The target is an oxidoreductase from Gammaproteobacteria, possibly a single domain of it.

Target sequence: MNTVFMGKKLLVVGGTSGMGLATAKRVVENGGSVVLVGNRRQKAEQARQALAAAGKVDVIVADLTSESGMQQVMAAINAEHQDISLLVNAAGVFFPKPFIEHEMADYDRYMHLNRATFFITREVVRNMLANGIKGSIVNIGSMWAQQAIGATPSSAYSMAKAVCMR

Starting minibinder sequence: DDDPFKLFNIFLDADDDDDDDDDDDDDDNFNVRVEVVDGDGHSSSVYVNVPRNQLERLIFKLLQLLLLFLKALSDR

A model of the two together, with the target as the first chain:
């Protein structure tokens, strides 16, 4: 049992399935608390139930490809989770297809998810700075999306960090 | 550098999506780029080959390592 996560709160964007959920499971089993963001209510509740025996688990159900869904997540963070010290951005939807088969909707989906990641990260960082919290951010992305359309969460962090420097 | 947080970027080979599948095969490996971004926005990367069933363990260990580093710095 690892105690380093005791008293730490992890937010996982894209945390109701896949690697995000698996990471959240390890953190809560080691004494952390987790907040999971996903876009499908039933899947999010199943994830909460699956982890509930191990510790404190909350969910936020929102469509991150919409502006209102993104704003809903930021409002929940500011209202109930100003104590986040660990952030995992895992809401990358990996759907490989040949470049010549991409449609405008595919492009828009990537860009809207990156927008959400950017502003959610900014809100978490604002709260870290305001509350004197030290922590970690891990972004999970696709080599394809980085190479093909420049869609990567790392630019959002760099920009947020530059703004927070006095 | 007195940054209150550390950042890792993990970039996966784009050909895999594990939302719908259980994968028990230890032979499936992915090339992963782990990028560390410093306080000035400069980055350094390493490439590792990681079994698919170990990716979440990598993420967990990165979170753990960063927390331990932050704790050690604050104790100085």
């Amino acid at each position: 049992m690892n105690t380093v996560f005791m008293g730490k709160k992890l937010l996982v964007v894209g945390g109701t399935s896949g690697m995000g959920l698996a990471t959240a499971k390890r953190v809560v089993e080691n004494g952390g608390s987790v907040v999971l963001v996903g876009n499908r209510r039933q899947k999010a509740e199943q994830a909460r139930q699956a982890l509930a025996a191990a510790g404190k688990v909350d969910v936020i159900v929102a469509d991150l490809t919409s502006e209102s869904g993104m704003q809903q997540v930021m409002a929940a963070i500011n209202a109930e989770h100003q104590d986040i010290s660990l952030l995992v951005n895992a809401a990358g939807v990996f759907f490989p297809k040949p470049f010549i088969e991409h449609e405008m909707a595919d492009y828009d989906r990537y860009m809207h998810l990156n927008r959400a990641t950017f502003f959610i990260t900014r809100e978490v960082v604002r709260n870290m700075l305001a509350n004197g919290i030290k922590g970690s951010i891990v972004n999970i992305g696709s080599m394809w999306a980085q190479q093909a359309i420049g869609a990567t969460p790392s630019s959002a962090y760099s920009m947020a960090k530059a703004v927070c420097m006095r | 550098d007195d940054d209150p947080f550390k950042l890792f970027n993990i970039f996966l080979d784009a050909d895999d999506d594990d939302d719908d599948d259980d994968d028990d095969d230890d032979d499936d490996n992915f090339n992963v780029r782990v990028e560390v971004v410093d306080g000035d926005g400069h980055s350094s990367s390493v490439y590792v080959n990681v079994p698919r069933n170990q990716l979440e363990r990598l993420i967990f260990k990165l979170l753990q390592l960063l927390l331990l580093f932050l704790k050690a710095l604050s104790d100085r």

Nothing here has been measured: every structure and every effect on binding is a model's prediction.

## Variant 1: Asn9

The edit p.Asn9Leu, in the binder's first strand, leaves predicted affinity essentially unchanged. Asn9 hydrogen-bonds to target Asn139 and rests against target Ser154, whereas leucine only lies against Asn139. Binder Asp3 also loses its salt bridge to target Lys161. Neither polar interaction appears essential, and the starting sequence remains the working design.

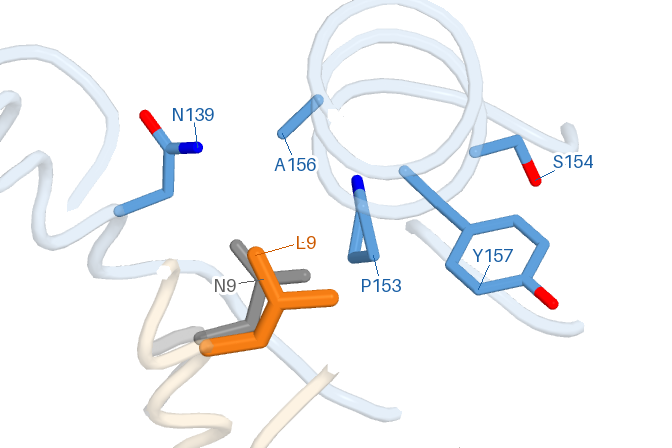
Binder p.Asn9Leu near target Asn139, Ser154 and Tyr157, with the old side chain gray, the new one orange and target residues blue. Each close-up shows one of several predicted models, with close polar atoms joined by dashes; the description keeps to bonds found in a majority of the models.

## Variant 2: Asn31 and Leu63

Together, p.Asn31Gln and p.Leu63Asp are predicted to weaken binding. The variant cannot be placed on the target with confidence, so its contacts are unknown. Asn31, in the binder's second strand, only grazes target Met143, while Leu63, in its helix, sits against target Phe5, Val88 and Val138. Putting a carboxylate among those hydrophobic side chains is the likelier cost, although neither edit is tested alone. Both are dropped.

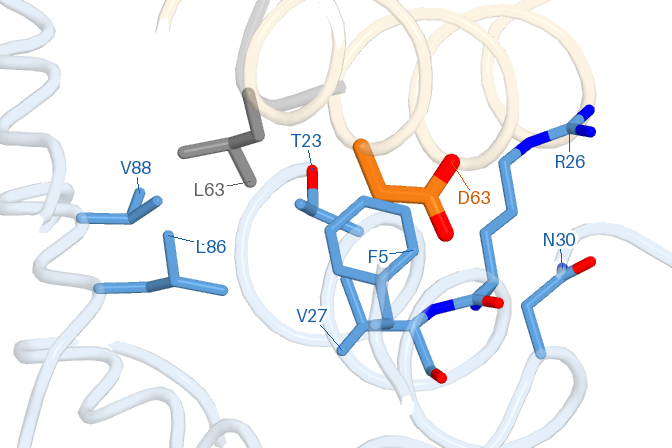
Binder p.Leu63Asp, overlaid on the earlier design's pose, with target Phe5, Leu86 and Val88.

## Variant 3: Phe5

With p.Phe5Trp, predicted affinity holds level. Binder Phe5 lies in the first strand, against target Val125, Met128, Ile137 and Tyr157. Tryptophan keeps most of this environment, exchanging Met128 for target Lys161. The site seems to accept a larger aromatic ring without rewarding it, and phenylalanine stays.

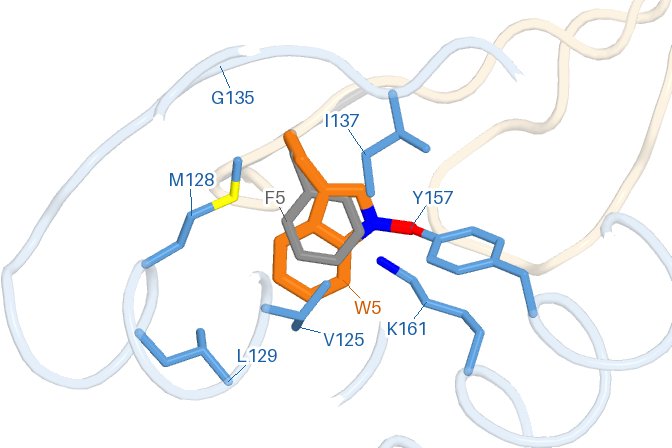
Binder p.Phe5Trp among target Val125, Met128, Ile137, Tyr157 and Lys161.

## Variant 4: Leu66

The modelled interface improves greatly with p.Leu66Ala. Leu66, in the binder's helix, presses against target Ser136, which alanine hardly reaches. The gains appear along the binder's first strand: Phe5 meets target Gly135, the Lys6 backbone hydrogen-bonds to target Ser136, and Phe8 meets target Val138. Some contacts go, including that of binder Val37 with target Tyr157.

A plausible reading is that leucine crowds a small polar residue, and trimming it lets the binder's strand settle against the target's. This variant becomes the working design.

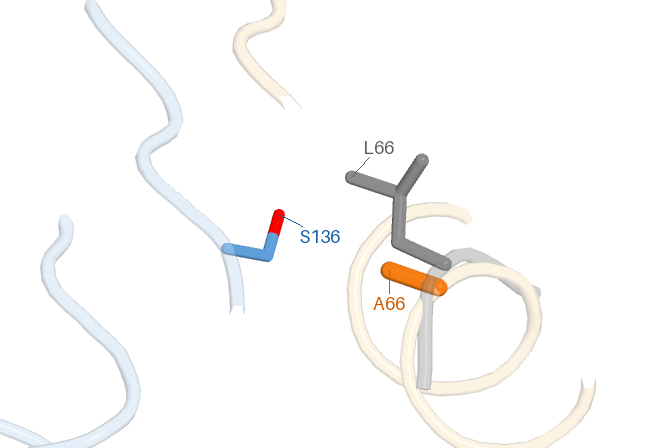
Binder p.Leu66Ala beside target Ser136.

## Variant 5: Glu56 and Leu67

Predicted affinity falls sharply when p.Glu56Lys is combined with p.Leu67Val, both in the binder's helix. Glu56 forms a salt bridge with target Arg26 and touches target Ala22 and Thr23. Lysine gives up the bridge and lies against target Met19 and Ala22. Leu67 reaches target Val4, Phe5, Lys8 and Leu86, while valine keeps only Phe5 and Leu86.

New salt bridges from binder Asp19 to target Arg40 and Lys43 evidently do not compensate. This variant alone cannot apportion the loss between the edits, and neither is kept.

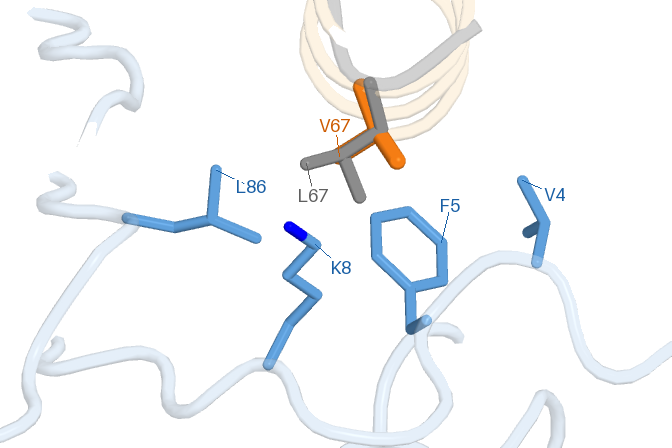
Binder p.Leu67Val with target Val4, Phe5, Lys8 and Leu86.

## Variant 6: Glu56

On its own, p.Glu56Lys makes no appreciable difference to predicted affinity. The lysine retains contact with target Ala22 but loses target Thr23 and the salt bridge to target Arg26. That bridge therefore seems dispensable, perhaps because water competes well for charged groups at a protein's surface. The working design keeps Glu56.

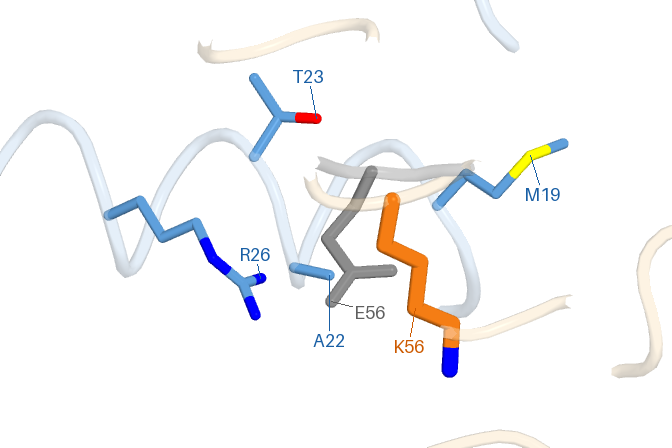
Binder p.Glu56Lys near target Met19, Ala22, Thr23 and Arg26.

## Variant 7: Leu67

Alone, p.Leu67Val is expected to reduce affinity. The shorter side chain again fails to reach target Val4 and Lys8, and binder Gln64 again loses target Phe5. Valine probably underfills this patch, and its branching next to the backbone suits a helix less well. The loss is smaller than in variant 5, which suggests that the charge reversal at binder position 56 matters more once this patch is disturbed. Leu67 stays.

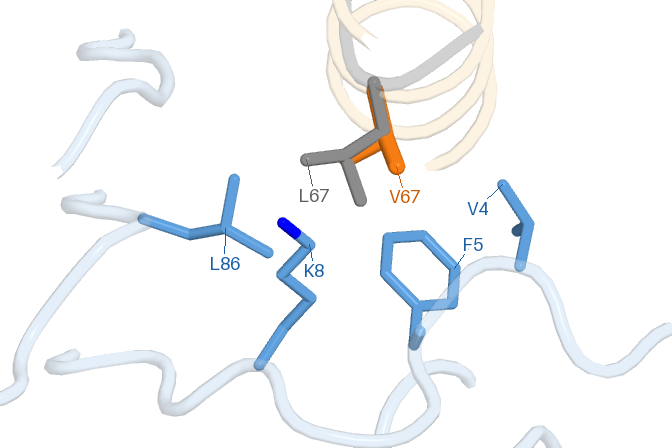
Binder p.Leu67Val, as a single edit, facing target Val4, Phe5, Lys8 and Leu86.

## Variant 8: Phe5

The modelled interface deteriorates severely with p.Phe5Pro. In the working design, binder Phe5 contacts target Val125, Met128, Gly135, Ile137 and Lys161, with a backbone hydrogen bond to the last. Proline merely brushes target Gly135 and Ser136, and neighbouring binder Pro4 loses both target Leu129 and its backbone bond to Gly135.

Since tryptophan is tolerated here, the position probably needs hydrophobic bulk on a backbone that can extend into a strand. Proline supplies neither and is not kept.

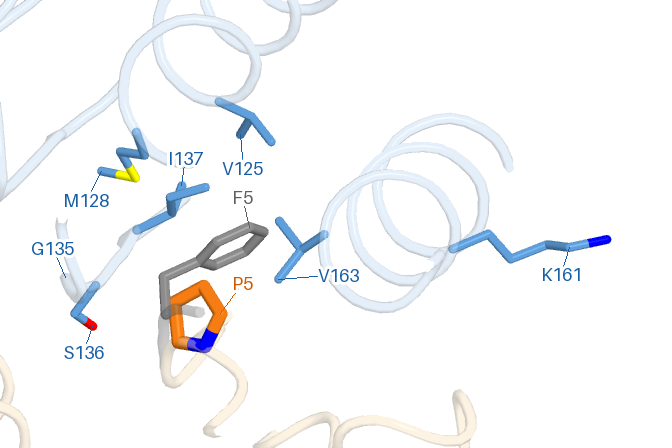
Binder p.Phe5Pro among target Val125, Met128, Gly135, Ser136, Ile137 and Lys161.

## Variant 9: Asp3 and Lys6

Predicted affinity rises with p.Asp3Ile and p.Lys6Ile. Asp3, in the binder's opening loop, now only skims target Lys134 and Lys161, whereas isoleucine settles against target Ala160 and Cys164. At binder position 6, isoleucine keeps the same backbone bonds as lysine, to target Gly135, Ser136 and Ile137. Binder Phe5 shifts toward target Ser136 and Ala160, and binder Pro4 takes over its contact with target Met128.

Ile3 may help by covering a nonpolar surface, and Ile6 by favoring a strand conformation, but their contributions are not separated. Both enter the working design.

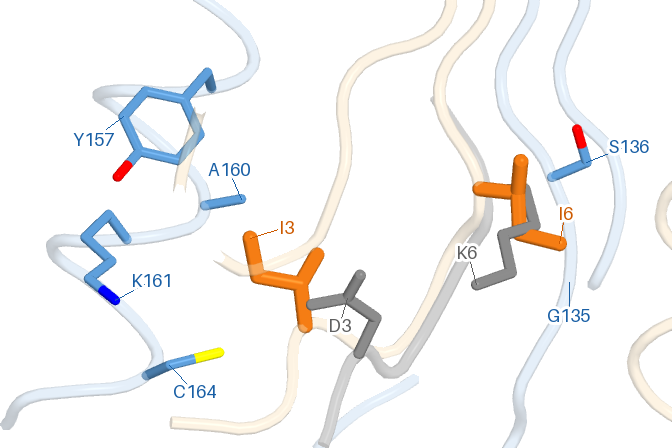
Binder p.Asp3Ile and p.Lys6Ile with target Gly135, Ser136, Ala160, Lys161 and Cys164.

## Variant 10: Leu7 and Phe8

The pair p.Leu7Ile and p.Phe8Leu, in the binder's first strand, gives lower predicted affinity. Leu7 lies against target Ile137 and Ala156, but isoleucine leaves both for target Ala160. Leu8 preserves the backbone bonds of Phe8 to target Ile137 and Asn139, and its contact with target Val138. Binder Ile3 also loses target Cys164.

The altered contacts point toward position 7, though removing the ring at position 8 could matter too. Neither edit is carried forward.

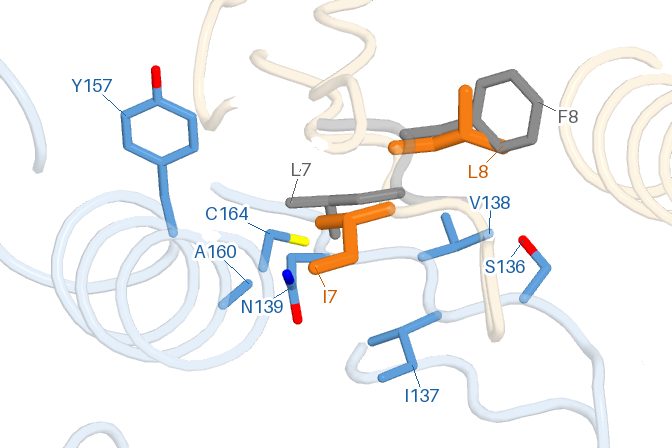
Binder p.Leu7Ile and p.Phe8Leu along target Ile137, Val138, Asn139 and Ala160.

## Variant 11: Asp13

Predicted affinity is much the same after p.Asp13Glu. Asp13, at the end of the binder's first strand, rests on target Met143, and the longer glutamate makes only glancing contact. An acidic group has little to offer methionine, so loosening this contact probably costs little. The working design is unchanged.

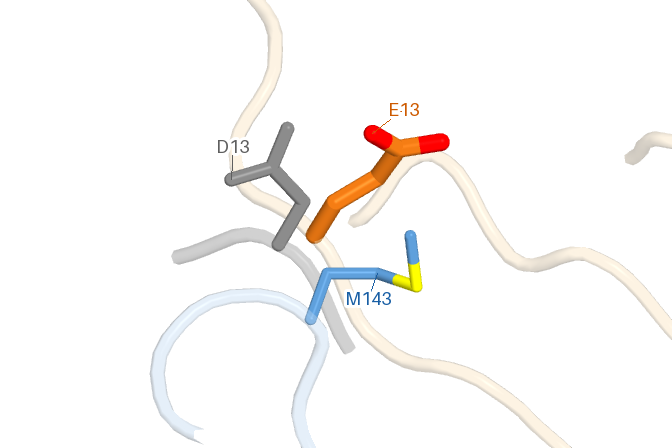
Binder p.Asp13Glu next to target Met143.

## Variant 12: Leu67

The edit p.Leu67Tyr is predicted to weaken binding substantially. Tyrosine keeps target Val4 and Lys8 but loses target Phe5 and Leu86, the reverse of valine's pattern. Further away, binder Ile6 loses its backbone bond to target Ser136, and binder Leu12 parts from target Phe94.

With both a smaller and a larger replacement faring worse, this patch appears to select for shape: of the three residues, only leucine spans it. Leu67 is retained.

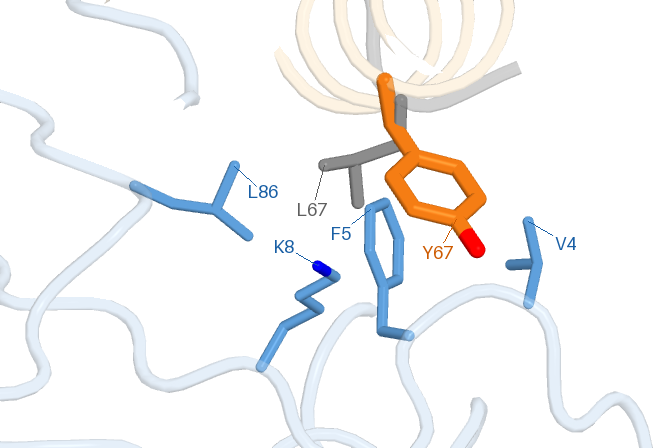
Binder p.Leu67Tyr with target Val4, Phe5, Lys8 and Leu86.

## Variant 13: Phe11 and Leu55

Combining p.Phe11Tyr with p.Leu55Trp is expected to reduce affinity. Phe11, in the binder's first strand, nestles against target Met143, Gln146 and Pro153, while tyrosine only grazes target Gly141 and Pro153. In the binder's helix, tryptophan keeps the contact of Leu55 with target Met19 and adds target Ile140. Binder Leu12 loses target Phe94.

The added hydroxyl may dislodge the ring at position 11, but crowding by tryptophan cannot be excluded. Both edits are set aside.

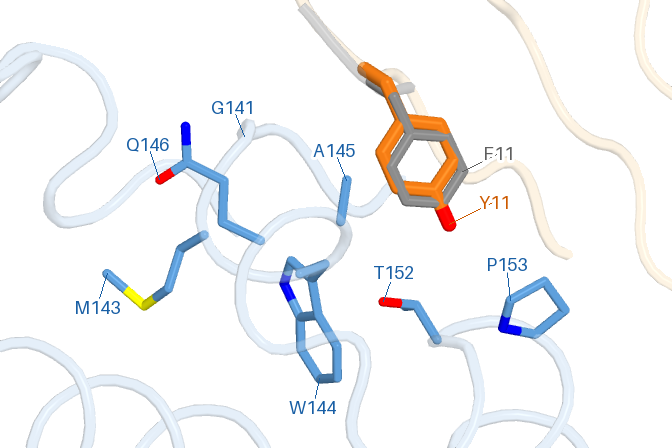
Binder p.Phe11Tyr near target Gly141, Met143, Gln146 and Pro153.

## Variant 14: Asn9

With p.Asn9Pro, predicted affinity falls. The binder gives up the hydrogen bond from Asn9 to target Asn139 and its contact with target Pro153, and the proline touches target Tyr157 instead. Leucine loses the same bond without penalty in variant 1, so the cost more likely lies in the backbone. Proline could distort the strand between binder Phe8 and Ile10, which both pair with the target. Asn9 stays.

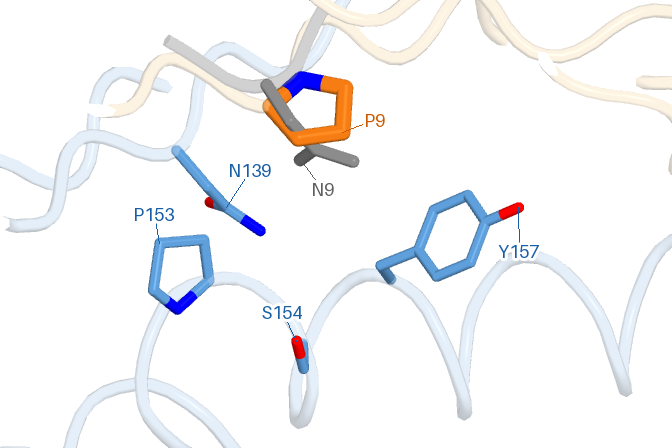
Binder p.Asn9Pro among target Asn139, Pro153, Ser154 and Tyr157.

## Variant 15: Asp13

Reversing the charge with p.Asp13Lys has no clear effect on predicted affinity. Lysine leaves target Met143 and finds no lasting partner on the target. Taken with the glutamate result, this suggests that neither the charge nor the contact at this binder position matters much. The edit is not adopted.

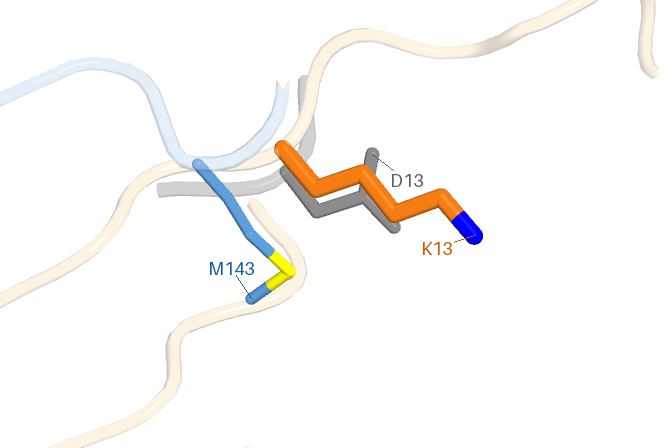
Binder p.Asp13Lys beside target Met143.

## Variant 16: Phe30 and Leu55

The modelled interface neither improves nor deteriorates with p.Phe30His and p.Leu55Arg. Phe30, in the binder's second strand, touches target Phe94, while histidine makes no persistent contact. Arginine stays against target Met19 as Leu55 does, probably through the nonpolar part of its side chain. Both positions seem to tolerate more polar residues, at least together. The working design keeps Phe30 and Leu55.

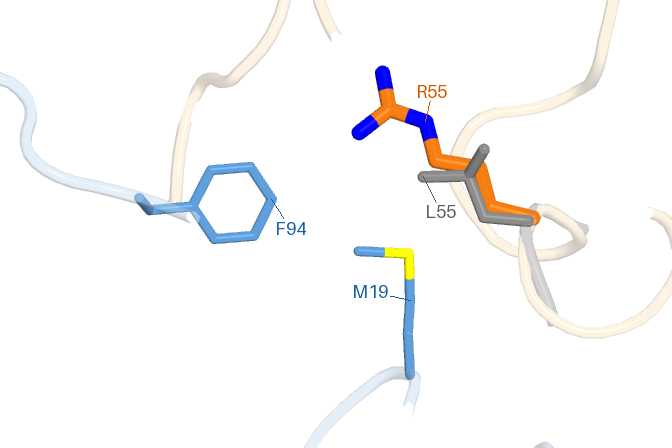
Binder p.Leu55Arg with target Met19 and Phe94.

## Variant 17: Leu63

Predicted affinity is about level with p.Leu63Ile. Leu63, in the binder's helix, contacts target Phe5, Leu86, Val88 and Val138, of which isoleucine keeps Phe5 and Leu86. The contacts alone do not explain why losing the valines costs so little. Set beside the aspartate in variant 2, the result hints that hydrophobic character matters more here than exact shape. Leu63 stays.

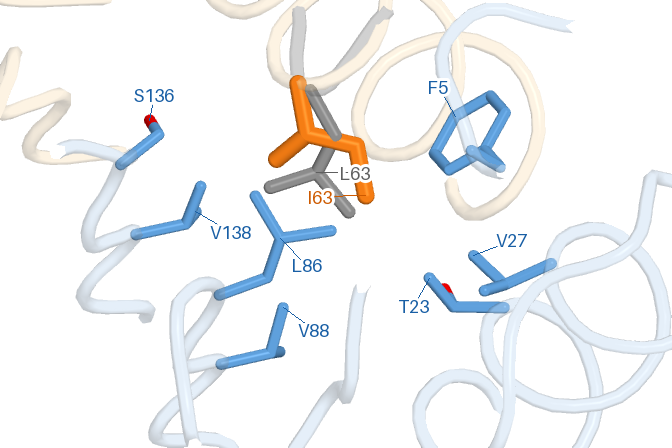
Binder p.Leu63Ile among target Phe5, Leu86, Val88 and Val138.

## What the predictions favor

The best design overall is variant 9, which carries p.Asp3Ile, p.Lys6Ile and p.Leu66Ala. Its predicted affinity is far higher than that of the starting design, and its interface is modelled with confidence.

Final sequence: DDIPFILFNIFLDADDDDDDDDDDDDDDNFNVRVEVVDGDGHSSSVYVNVPRNQLERLIFKLLQLALLFLKALSDR

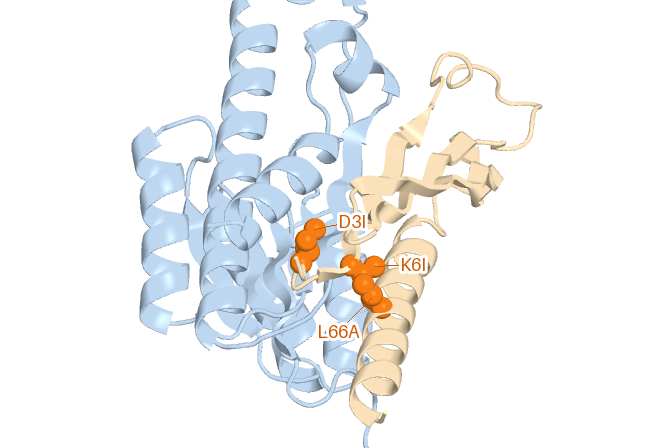
The final complex, with the target pale blue, the binder pale orange and the side chains that differ from the start as orange spheres.

The predictions favor a binder strand that pairs with the target from Gly135 to Met143, through the backbone of binder positions 4, 6, 8, 10 and 12. Along it, position 5 suits a large aromatic residue against target Val125 and Ile137. Isoleucines at binder positions 3 and 6 are favored as a pair. Binder Leu7, Phe8 and Phe11 are best retained, although the evidence comes only from paired edits.

The binder's helix supplies the other hydrophobic face. Position 63 takes leucine or isoleucine, and position 67 favors leucine, spanning target Val4, Phe5, Lys8 and Leu86. Position 66, opposite target Ser136, favors the small alanine over leucine. Binder Ile59 and Phe60 also contact the target broadly but are untested. Binder positions 13, 30, 55 and 56 look more permissive, and the salt bridge to target Arg26 seems optional while Leu67 is in place.

The predictions argue against proline at binder positions 5 and 9, leucine-sized bulk at 66, valine or tyrosine at 67 and, less certainly, a buried charge at 63.